How does a small protein grip a helix on which greasy side chains sit beside a charged lysine? That is the problem at this site on a succinyltransferase-like protein from Bacillota: covering hydrocarbon is favourable, while taking water away from polar groups has a cost. The binder is a helical minibinder of 76 residues.

Target sequence: MKDYSLIKTCLINSFSRNLNCKNGQLKIYRGAKLDLHSTAKIDLNADLHMNMYHFKGSKAEGYLKMHENSKLHVNGEFKVFYGSTIQIFKDAELTIGKGYINSNSVIACSKNICICDGATIARGVYIYDGDHHKIQDDKGNTLNPSKPIFIGENVWIGTNSVILKGVDIGKGSIVAAGSVVTKNVPPNTIVAGVPAKIIKYIQRWG

Starting binder: SDLGGFSYVALARLLGKPPKNEERMREVAREVLDLIREIYRDVARRHPGASFQEVADEVMRELRRSPRFQELKRRA

In silico complex, binder last:
């Protein structure tokens, strides 16, 4: 791939204290930006590709930002297309299996996000398990706590969709383009809309 | 075994020609990666305050001038 950086890939995997490259490497493409707190840890059981598949003429930057004590577990080959961001906040944990996230998408992990094998995540998708600003009542209680997200096996998330905190998307389901998912999605189901509603039960996709 | 399509292309671009076959590519890749690591250690020592990007750019410049790298290109 002409956008692949052999030198940067070699250097980060050879010398970074953040990486445990047991069975994979962090593969760096042109425009990838890494901002890793010294306490952040990445467990690579498979390859993670950062900022791949640039369209001709694209100068889009992709971003992996990891805060204090954050953790990333790469349990299957995961491809982060050009212009996408993975941000893992303090003490948060992201687990990803085999799959990909297409261009200009964002995973913002404030607590716990798990993405199982077979994920097909289209362009412009946002996955947020928190609001990143507290809303508190008169007694100081947090009204909007972060809540884990779970994306089951072989889930297809359509272009420009938003997955919000606390959502569990069941195996084999489809989030139609432009949807905002605020509630759990049963397995083998198509949801759509703002907020997303069940449209149809399916046997399979792909 | 396969080094992955991305690695083959990146290595070929760095060498200025495609490797002869998979075995040759694995041999040359290992030697090139070892040389990159050697150059990095020296560059990092000489530039202790440099950013990752600045060090990586200097490693590239020194690699391209390296007689050892030029030999590896011939053997590819």
């Amino acid at each position: 791939m002409k956008d692949y950086s052999l030198i940067k890939t070699c250097l980060i995997n050879s010398f970074s204290r953040n990486l445990n490259c047991k069975n994979g490497q962090l593969k760096i493409y042109r425009g990838a930006k890494l901002d890793l707190h010294s306490t952040a840890k990445i467990d690579l059981n498979a390859d993670l590709h950062m900022n791949m598949y640039h369209f001709k003429g694209s100068k889009a930057e992709g971003y992996l930002k990891m805060h204090e004590n954050s953790k990333l577990h790469v349990n299957g080959e995961f491809k982060v297309f050009y212009g996408s961001t993975i941000q893992i906040f303090k003490d948060a944990e992201l687990t990803i299996g085999k799959g990909y996230i297409n261009s200009n998408s964002v995973i913002a992990c404030s607590k716990n996000i798990c993405i199982c094998d077979g994920a097909t995540i289209a362009r412009g998708v946002y996955i947020y398990d928190g609001d990143h600003h507290k809303i508190q009542d008169d007694k100081g209680n947090t009204l909007n706590p972060s809540k884990p997200i779970f994306i089951g096996e072989n889930v297809w998330i359509g272009t420009n969709s938003v997955i919000l905190k606390g959502v569990d998307i069941g195996k084999g389901s489809i989030v139609a383009a432009g949807s905002v998912v605020t509630k759990n999605v049963p397995p083998n189901t198509i949801v759509a809309g703002v907020p997303a509603k069940i449209i149809k039960y399916i046997q399979r996709w792909g | 075994s396969d080094l992955g399509g991305f690695s083959y292309v990146a290595l070929a671009r760095l060498l200025g020609k495609p490797p002869k076959n998979e075995e040759r590519m694995r041999e040359v890749a290992r030697e090139v990666l070892d040389l990159i690591r050697e150059i990095y250690r020296d560059v990092a020592r000489r530039h202790p305050g440099a950013s990752f990007q600045e060090v990586a750019d200097e490693v590239m410049r020194e690699l391209r001038r390296s007689p050892r790298f030029q030999e590896l290109k011939r053997r590819a």

Every structure here is a prediction, and every judgement of binding is drawn from those models rather than from measurement. At the start, binder helices 2 and 3 lie against the target helix running from Leu6 to Phe15, while helix 1 meets the target's Tyr4. Each mutant is made from the working design, the best one so far, and compared with it.

## Mutant 1: Met60Glu

Q: Met60, in binder helix 3, rests on the target's Ile7. Is predicted binding better after Met60Glu, or not?

A: Better, yes, and the swap joins the working design. Glu60 still lies against Ile7, so the contacts do not explain the gain. Perhaps glutamate's methylenes preserve the packing while its charged tip suits the surrounding water.

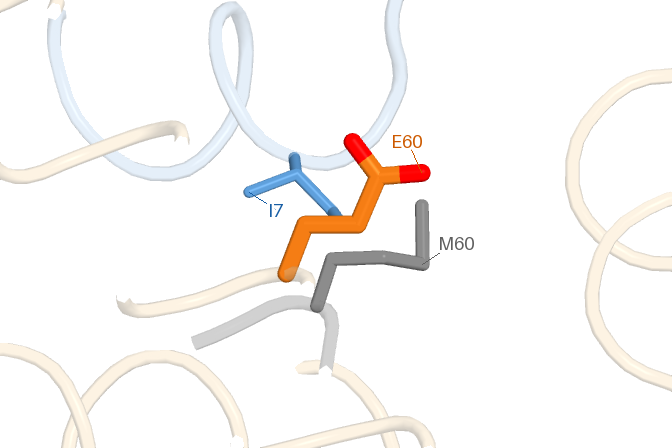
Met60Glu beside target Ile7, with the old side chain gray, the new one orange and the target's residues blue. Throughout, dashed lines are the polar contacts of just the one model drawn; the discussion ignores those that don't recur across predictions.

## Mutant 2: Phe52Pro

Q: Phe52, in binder helix 3, covers the target's Lys8, Leu11 and Ile12. What is the net effect of Phe52Pro on modelled binding?

A: A large net loss, so Phe52 stays. Proline makes no lasting contact with the target. Losing the ring probably uncovers a hydrophobic patch, and proline may also disturb the helix.

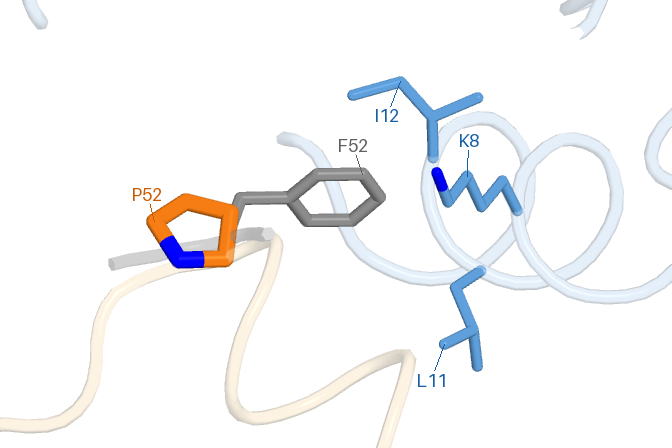
Phe52Pro with target Lys8, Leu11 and Ile12.

## Mutant 3: Gln53Asp

Q: Gln53, in binder helix 3, hydrogen-bonds to the target's Lys8. Could Gln53Asp boost the binder's hold?

A: Yes, it is predicted to boost binding, and it is carried forward. Asp53 forms salt bridges with target Lys8 and Lys33, and binder Ala10 gains contact with target Leu6. A negative charge likely suits these neighbouring lysines better than a neutral amide does.

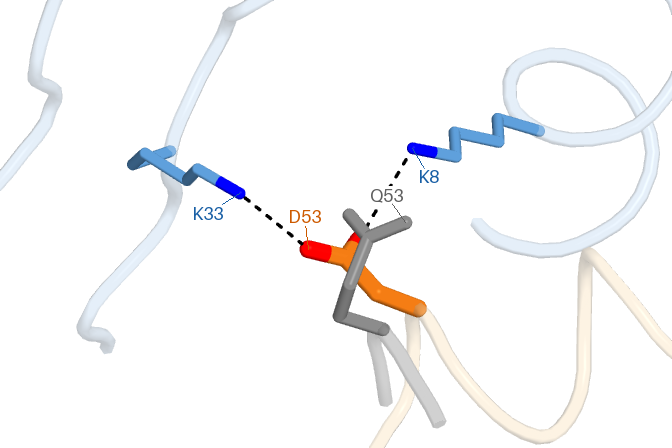
Gln53Asp with target Lys8 and Lys33.

## Mutant 4: Tyr40Met

Q: Tyr40, in binder helix 2, lies against the target's Leu11 and Phe15. What is Tyr40Met likely to do to binding?

A: Diminish it greatly, the prediction says, so the swap is dropped. Methionine keeps Phe15 but loses Leu11, and the binder shifts. Its Gly4, Phe6 and Leu14 now reach target Ser14, Cys10 and Leu6, respectively, while its Ala10 and Arg13 let go of target Tyr4 and Lys2. The rearrangement may cost more than the local change.

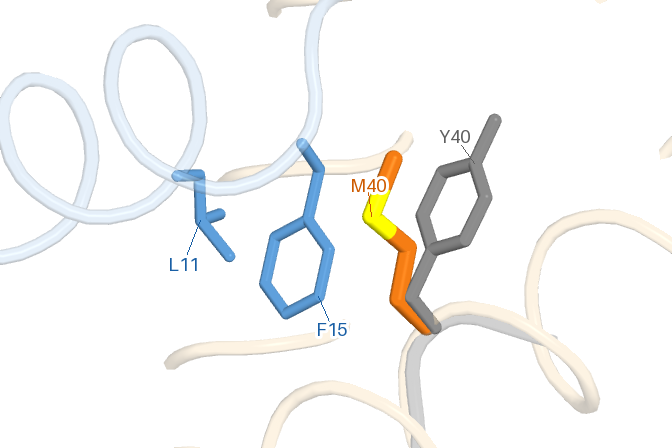
Tyr40Met with target Leu11 and Phe15, the old binder laid onto the new pose.

## Mutant 5: Gly5Asp

Q: Gly5, in a binder loop, makes a backbone hydrogen bond to the target's Tyr4. Gly5Asp: keep or toss, binding-wise?

A: Either, as computed binding is about the same; Gly5 stays. Asp5 trades that bond for a salt bridge with target Lys27, but sits near the target's like-charged Asp47, and binder Ala10 loses target Leu6. The gains and costs plausibly cancel.

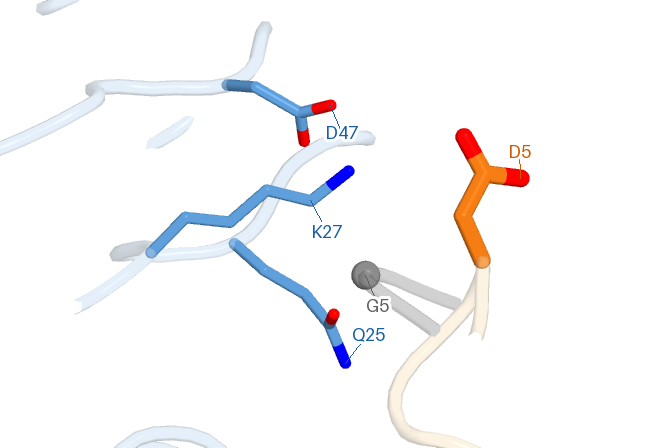
Gly5Asp with target Gln25, Lys27 and Asp47.

## Mutant 6: Arg41Phe

Q: Arg41, in binder helix 2, leans on the target's Phe15. What is the verdict on Arg41Phe?

A: Unfavourable, with much weaker predicted binding, so Arg41 remains. The new ring still meets Phe15, but binder Ala10, Ile36 and Arg37 lose target Tyr4, Leu11 and Cys10, respectively. Accommodating a rigid ring in place of a flexible chain seems to loosen packing elsewhere.

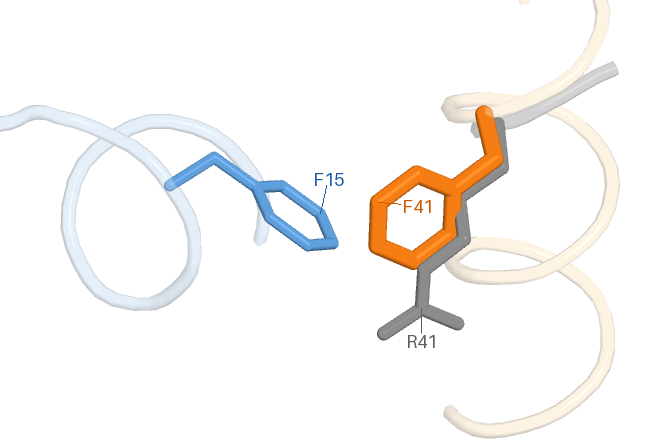
Arg41Phe with target Phe15.

## Mutant 7: Asp53Tyr

Q: Asp53, in binder helix 3, pairs with the target's Lys8 and Lys33. Is modelled binding better after Asp53Tyr, or not?

A: It is worse, and Asp53 is retained. Tyrosine lies against target Lys8 and Leu34, but the salt bridges vanish and binder Phe52 loses Lys8. The added packing apparently cannot repay the lost charge pairing.

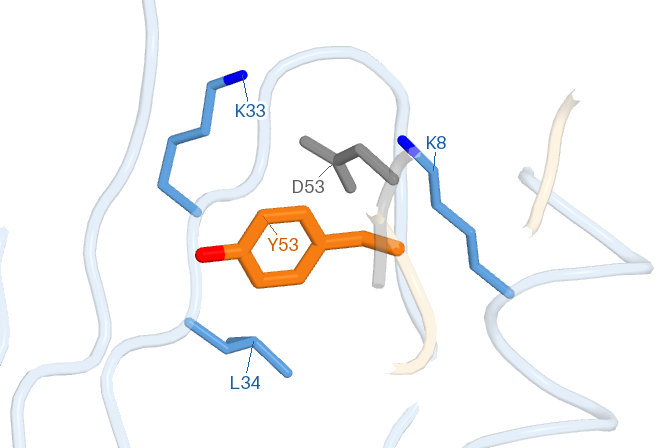
Asp53Tyr with target Lys8, Lys33 and Leu34.

## Mutant 8: Tyr40Gly

Q: Tyr40, in binder helix 2, contacts the target's Leu11 and Phe15. What is the net effect when the working design takes Tyr40Gly?

A: A net gain in predicted binding, so the swap is adopted. Gly40 only grazes Leu11, and binder Ala10 loses target Leu6, so the contacts do not account for the gain. Glycine usually destabilises helices, but having no side chain here may let the binder settle in a way that neither tyrosine nor methionine allows.

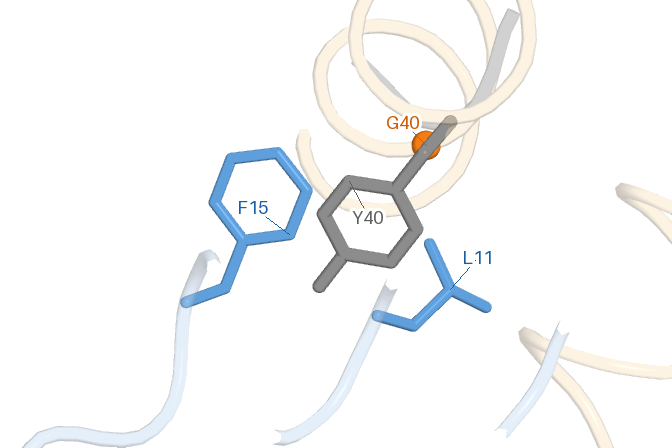
Tyr40Gly with target Leu11 and Phe15.

## Mutant 9: Phe52Leu

Q: The ring of Phe52, in binder helix 3, spans the target's Lys8, Leu11 and Ile12. Could Phe52Leu strengthen binding?

A: No, binding is expected to stay about level, and Phe52 is kept. Leucine holds Lys8 and Leu11 but misses Ile12, and binder Arg13 loses its hydrogen bond to the backbone of target Lys2. A smaller hydrophobic side chain appears to do the essential work.

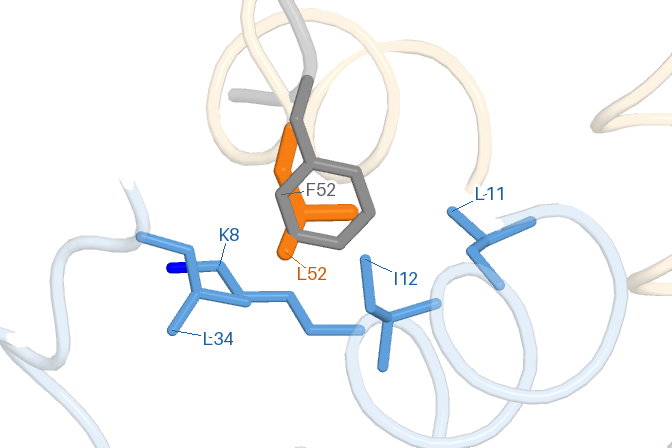
Phe52Leu with target Lys8, Leu11, Ile12 and Leu34.

## Mutant 10: Phe52Pro

Q: With Asp53 and Gly40 now in the binder, its Phe52 still touches target Lys8, Leu11 and Ile12. What is Phe52Pro likely to do in this setting?

A: It is predicted to diminish binding, and is set aside. Proline again finds no stable partner on the target. Together with the leucine result, this suggests that the position needs hydrophobic reach, though not necessarily a ring.

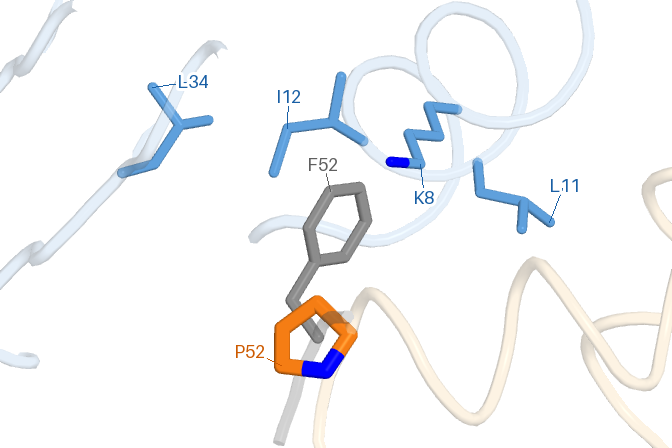
Phe52Pro with target Lys8, Leu11, Ile12 and Leu34.

## Mutant 11: Ile36Met

Q: Ile36, in binder helix 2, nestles against the target's Ile7, Cys10 and Leu11. Ile36Met: keep or toss?

A: Toss; computed binding worsens. Methionine keeps Ile7 and Cys10 but exchanges Leu11 for target Leu6, while binder Leu33 loses Leu6 and binder Arg37 loses Cys10. The longer, unbranched chain probably disturbs neighbours that compact isoleucine leaves in place.

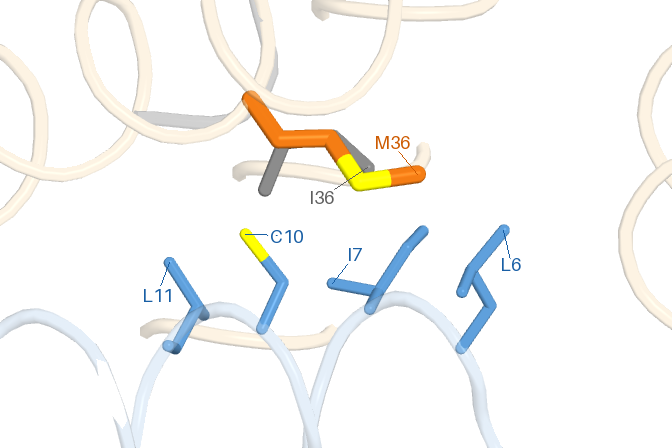
Ile36Met with target Leu6, Ile7, Cys10 and Leu11.

## Mutant 12: Val59Ile

Q: Val59, in binder helix 3, sits against the target's Ile7 and Leu11. What is the verdict on Val59Ile?

A: Unfavourable, with far weaker modelled binding, so Val59 stays. Isoleucine touches the same residues, but binder Ile36 loses Leu11. That modest change hardly explains so large a drop, though the space may be too tight for even an extra carbon.

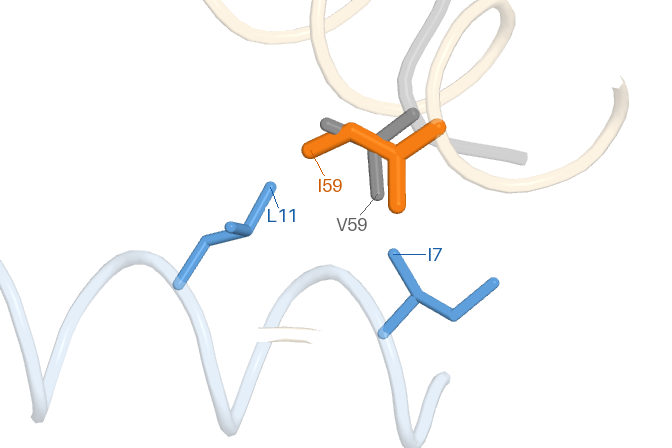
Val59Ile with target Ile7 and Leu11.

## Mutant 13: Gly5Asp

Q: In the binder carrying Gly40, loop residue Gly5 keeps its backbone hydrogen bond to target Tyr4. Is predicted binding better after Gly5Asp, or not?

A: Not better; it is essentially unchanged, and the working design stands. Asp5 gives up that bond and this time only brushes target Lys27. This loop position seems to matter little, at least between these residues.

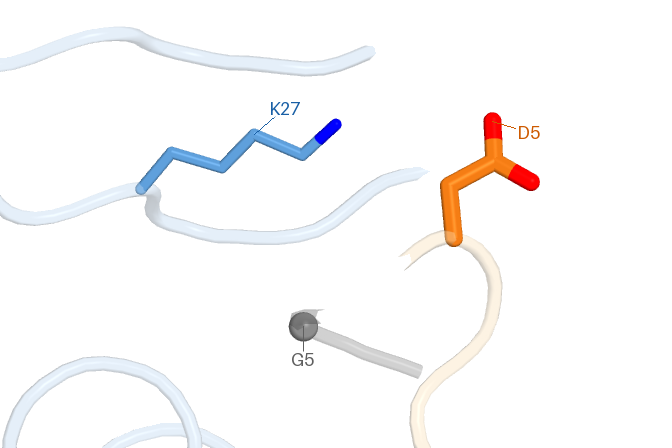
Gly5Asp with target Lys27, the old binder laid onto the new pose.

## Mutant 14: Val59Phe

Q: Val59 meets the target's Ile7 and Leu11 from binder helix 3. What is the net effect of Val59Phe?

A: A large net loss in predicted binding, and valine is retained. The mutant cannot be placed reliably on the target, so its contacts are unknown. As with isoleucine, the likeliest reading is that there is no room for extra bulk.

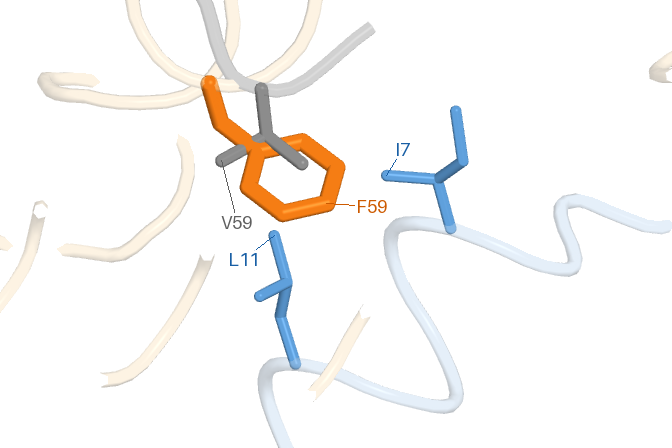
Val59Phe with target Ile7 and Leu11.

## Mutant 15: Ile36Tyr

Q: Ile36 touches the target's Ile7, Cys10 and Leu11 from binder helix 2. Could Ile36Tyr tighten the binder's grip?

A: No, it is predicted to reduce binding sharply, so Ile36 remains. Like methionine, tyrosine meets target Leu6, Ile7 and Cys10 but leaves Leu11. Binder Ala10, Arg13 and Leu33 also lose target Tyr4, Lys2 and Leu6, respectively, which suggests that the bulky ring pries that end of the interface apart.

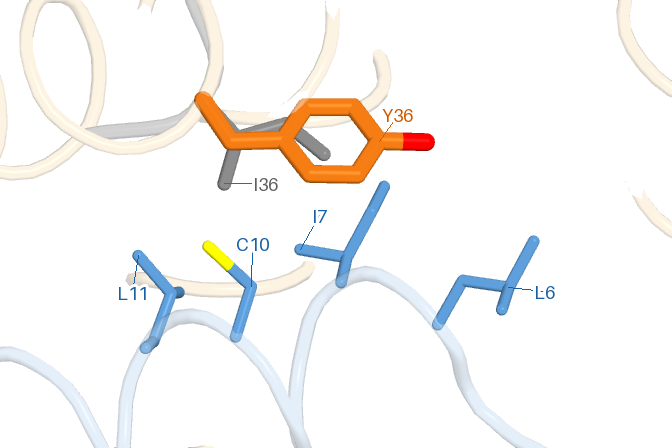
Ile36Tyr with target Leu6, Ile7, Cys10 and Leu11.

## What this target wants

The best design of the series is Met60Glu + Gln53Asp + Tyr40Gly. It is predicted to bind far better than the start, and its interface is modelled with confidence.

Final binder: SDLGGFSYVALARLLGKPPKNEERMREVAREVLDLIREIGRDVARRHPGASFDEVADEVERELRRSPRFQELKRRA

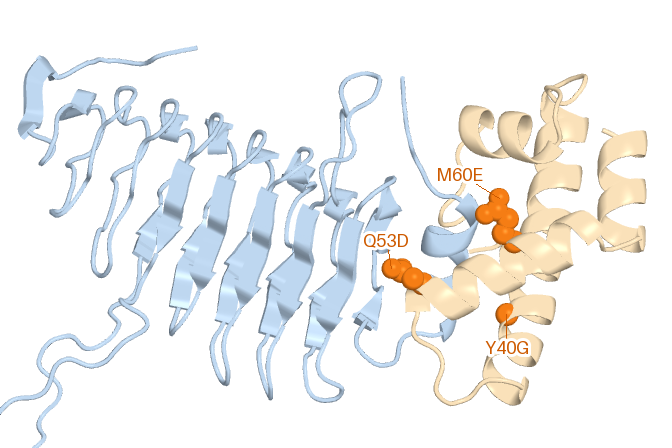
The whole final complex, with the target pale blue, the binder pale orange and the side chains that differ from the start as orange spheres.

The predictions favour closely fitted hydrophobic side chains around the target's Ile7 and Leu11: compact isoleucine at binder position 36, small valine at 59, and phenylalanine or leucine at 52. Beside this core they favour aspartate at 53, facing target Lys8 and Lys33. Arginine is preferred to phenylalanine at binder position 41, against target Phe15. Glycine at 40 and glutamate at 60 also rank best, for less clear reasons. Binder Leu33 and Arg37 extend the interface along the target helix, and binder Ala10 and Arg13 hold the target's N-terminal loop, though none of these is varied here.

The models argue against longer or bulkier side chains at binder positions 36 and 59, proline at 52, methionine at 40, and giving up the negative charge at 53. Above all, they discourage adding hydrophobic bulk for its own sake, since a side chain that keeps its own contacts can still cost its neighbours theirs.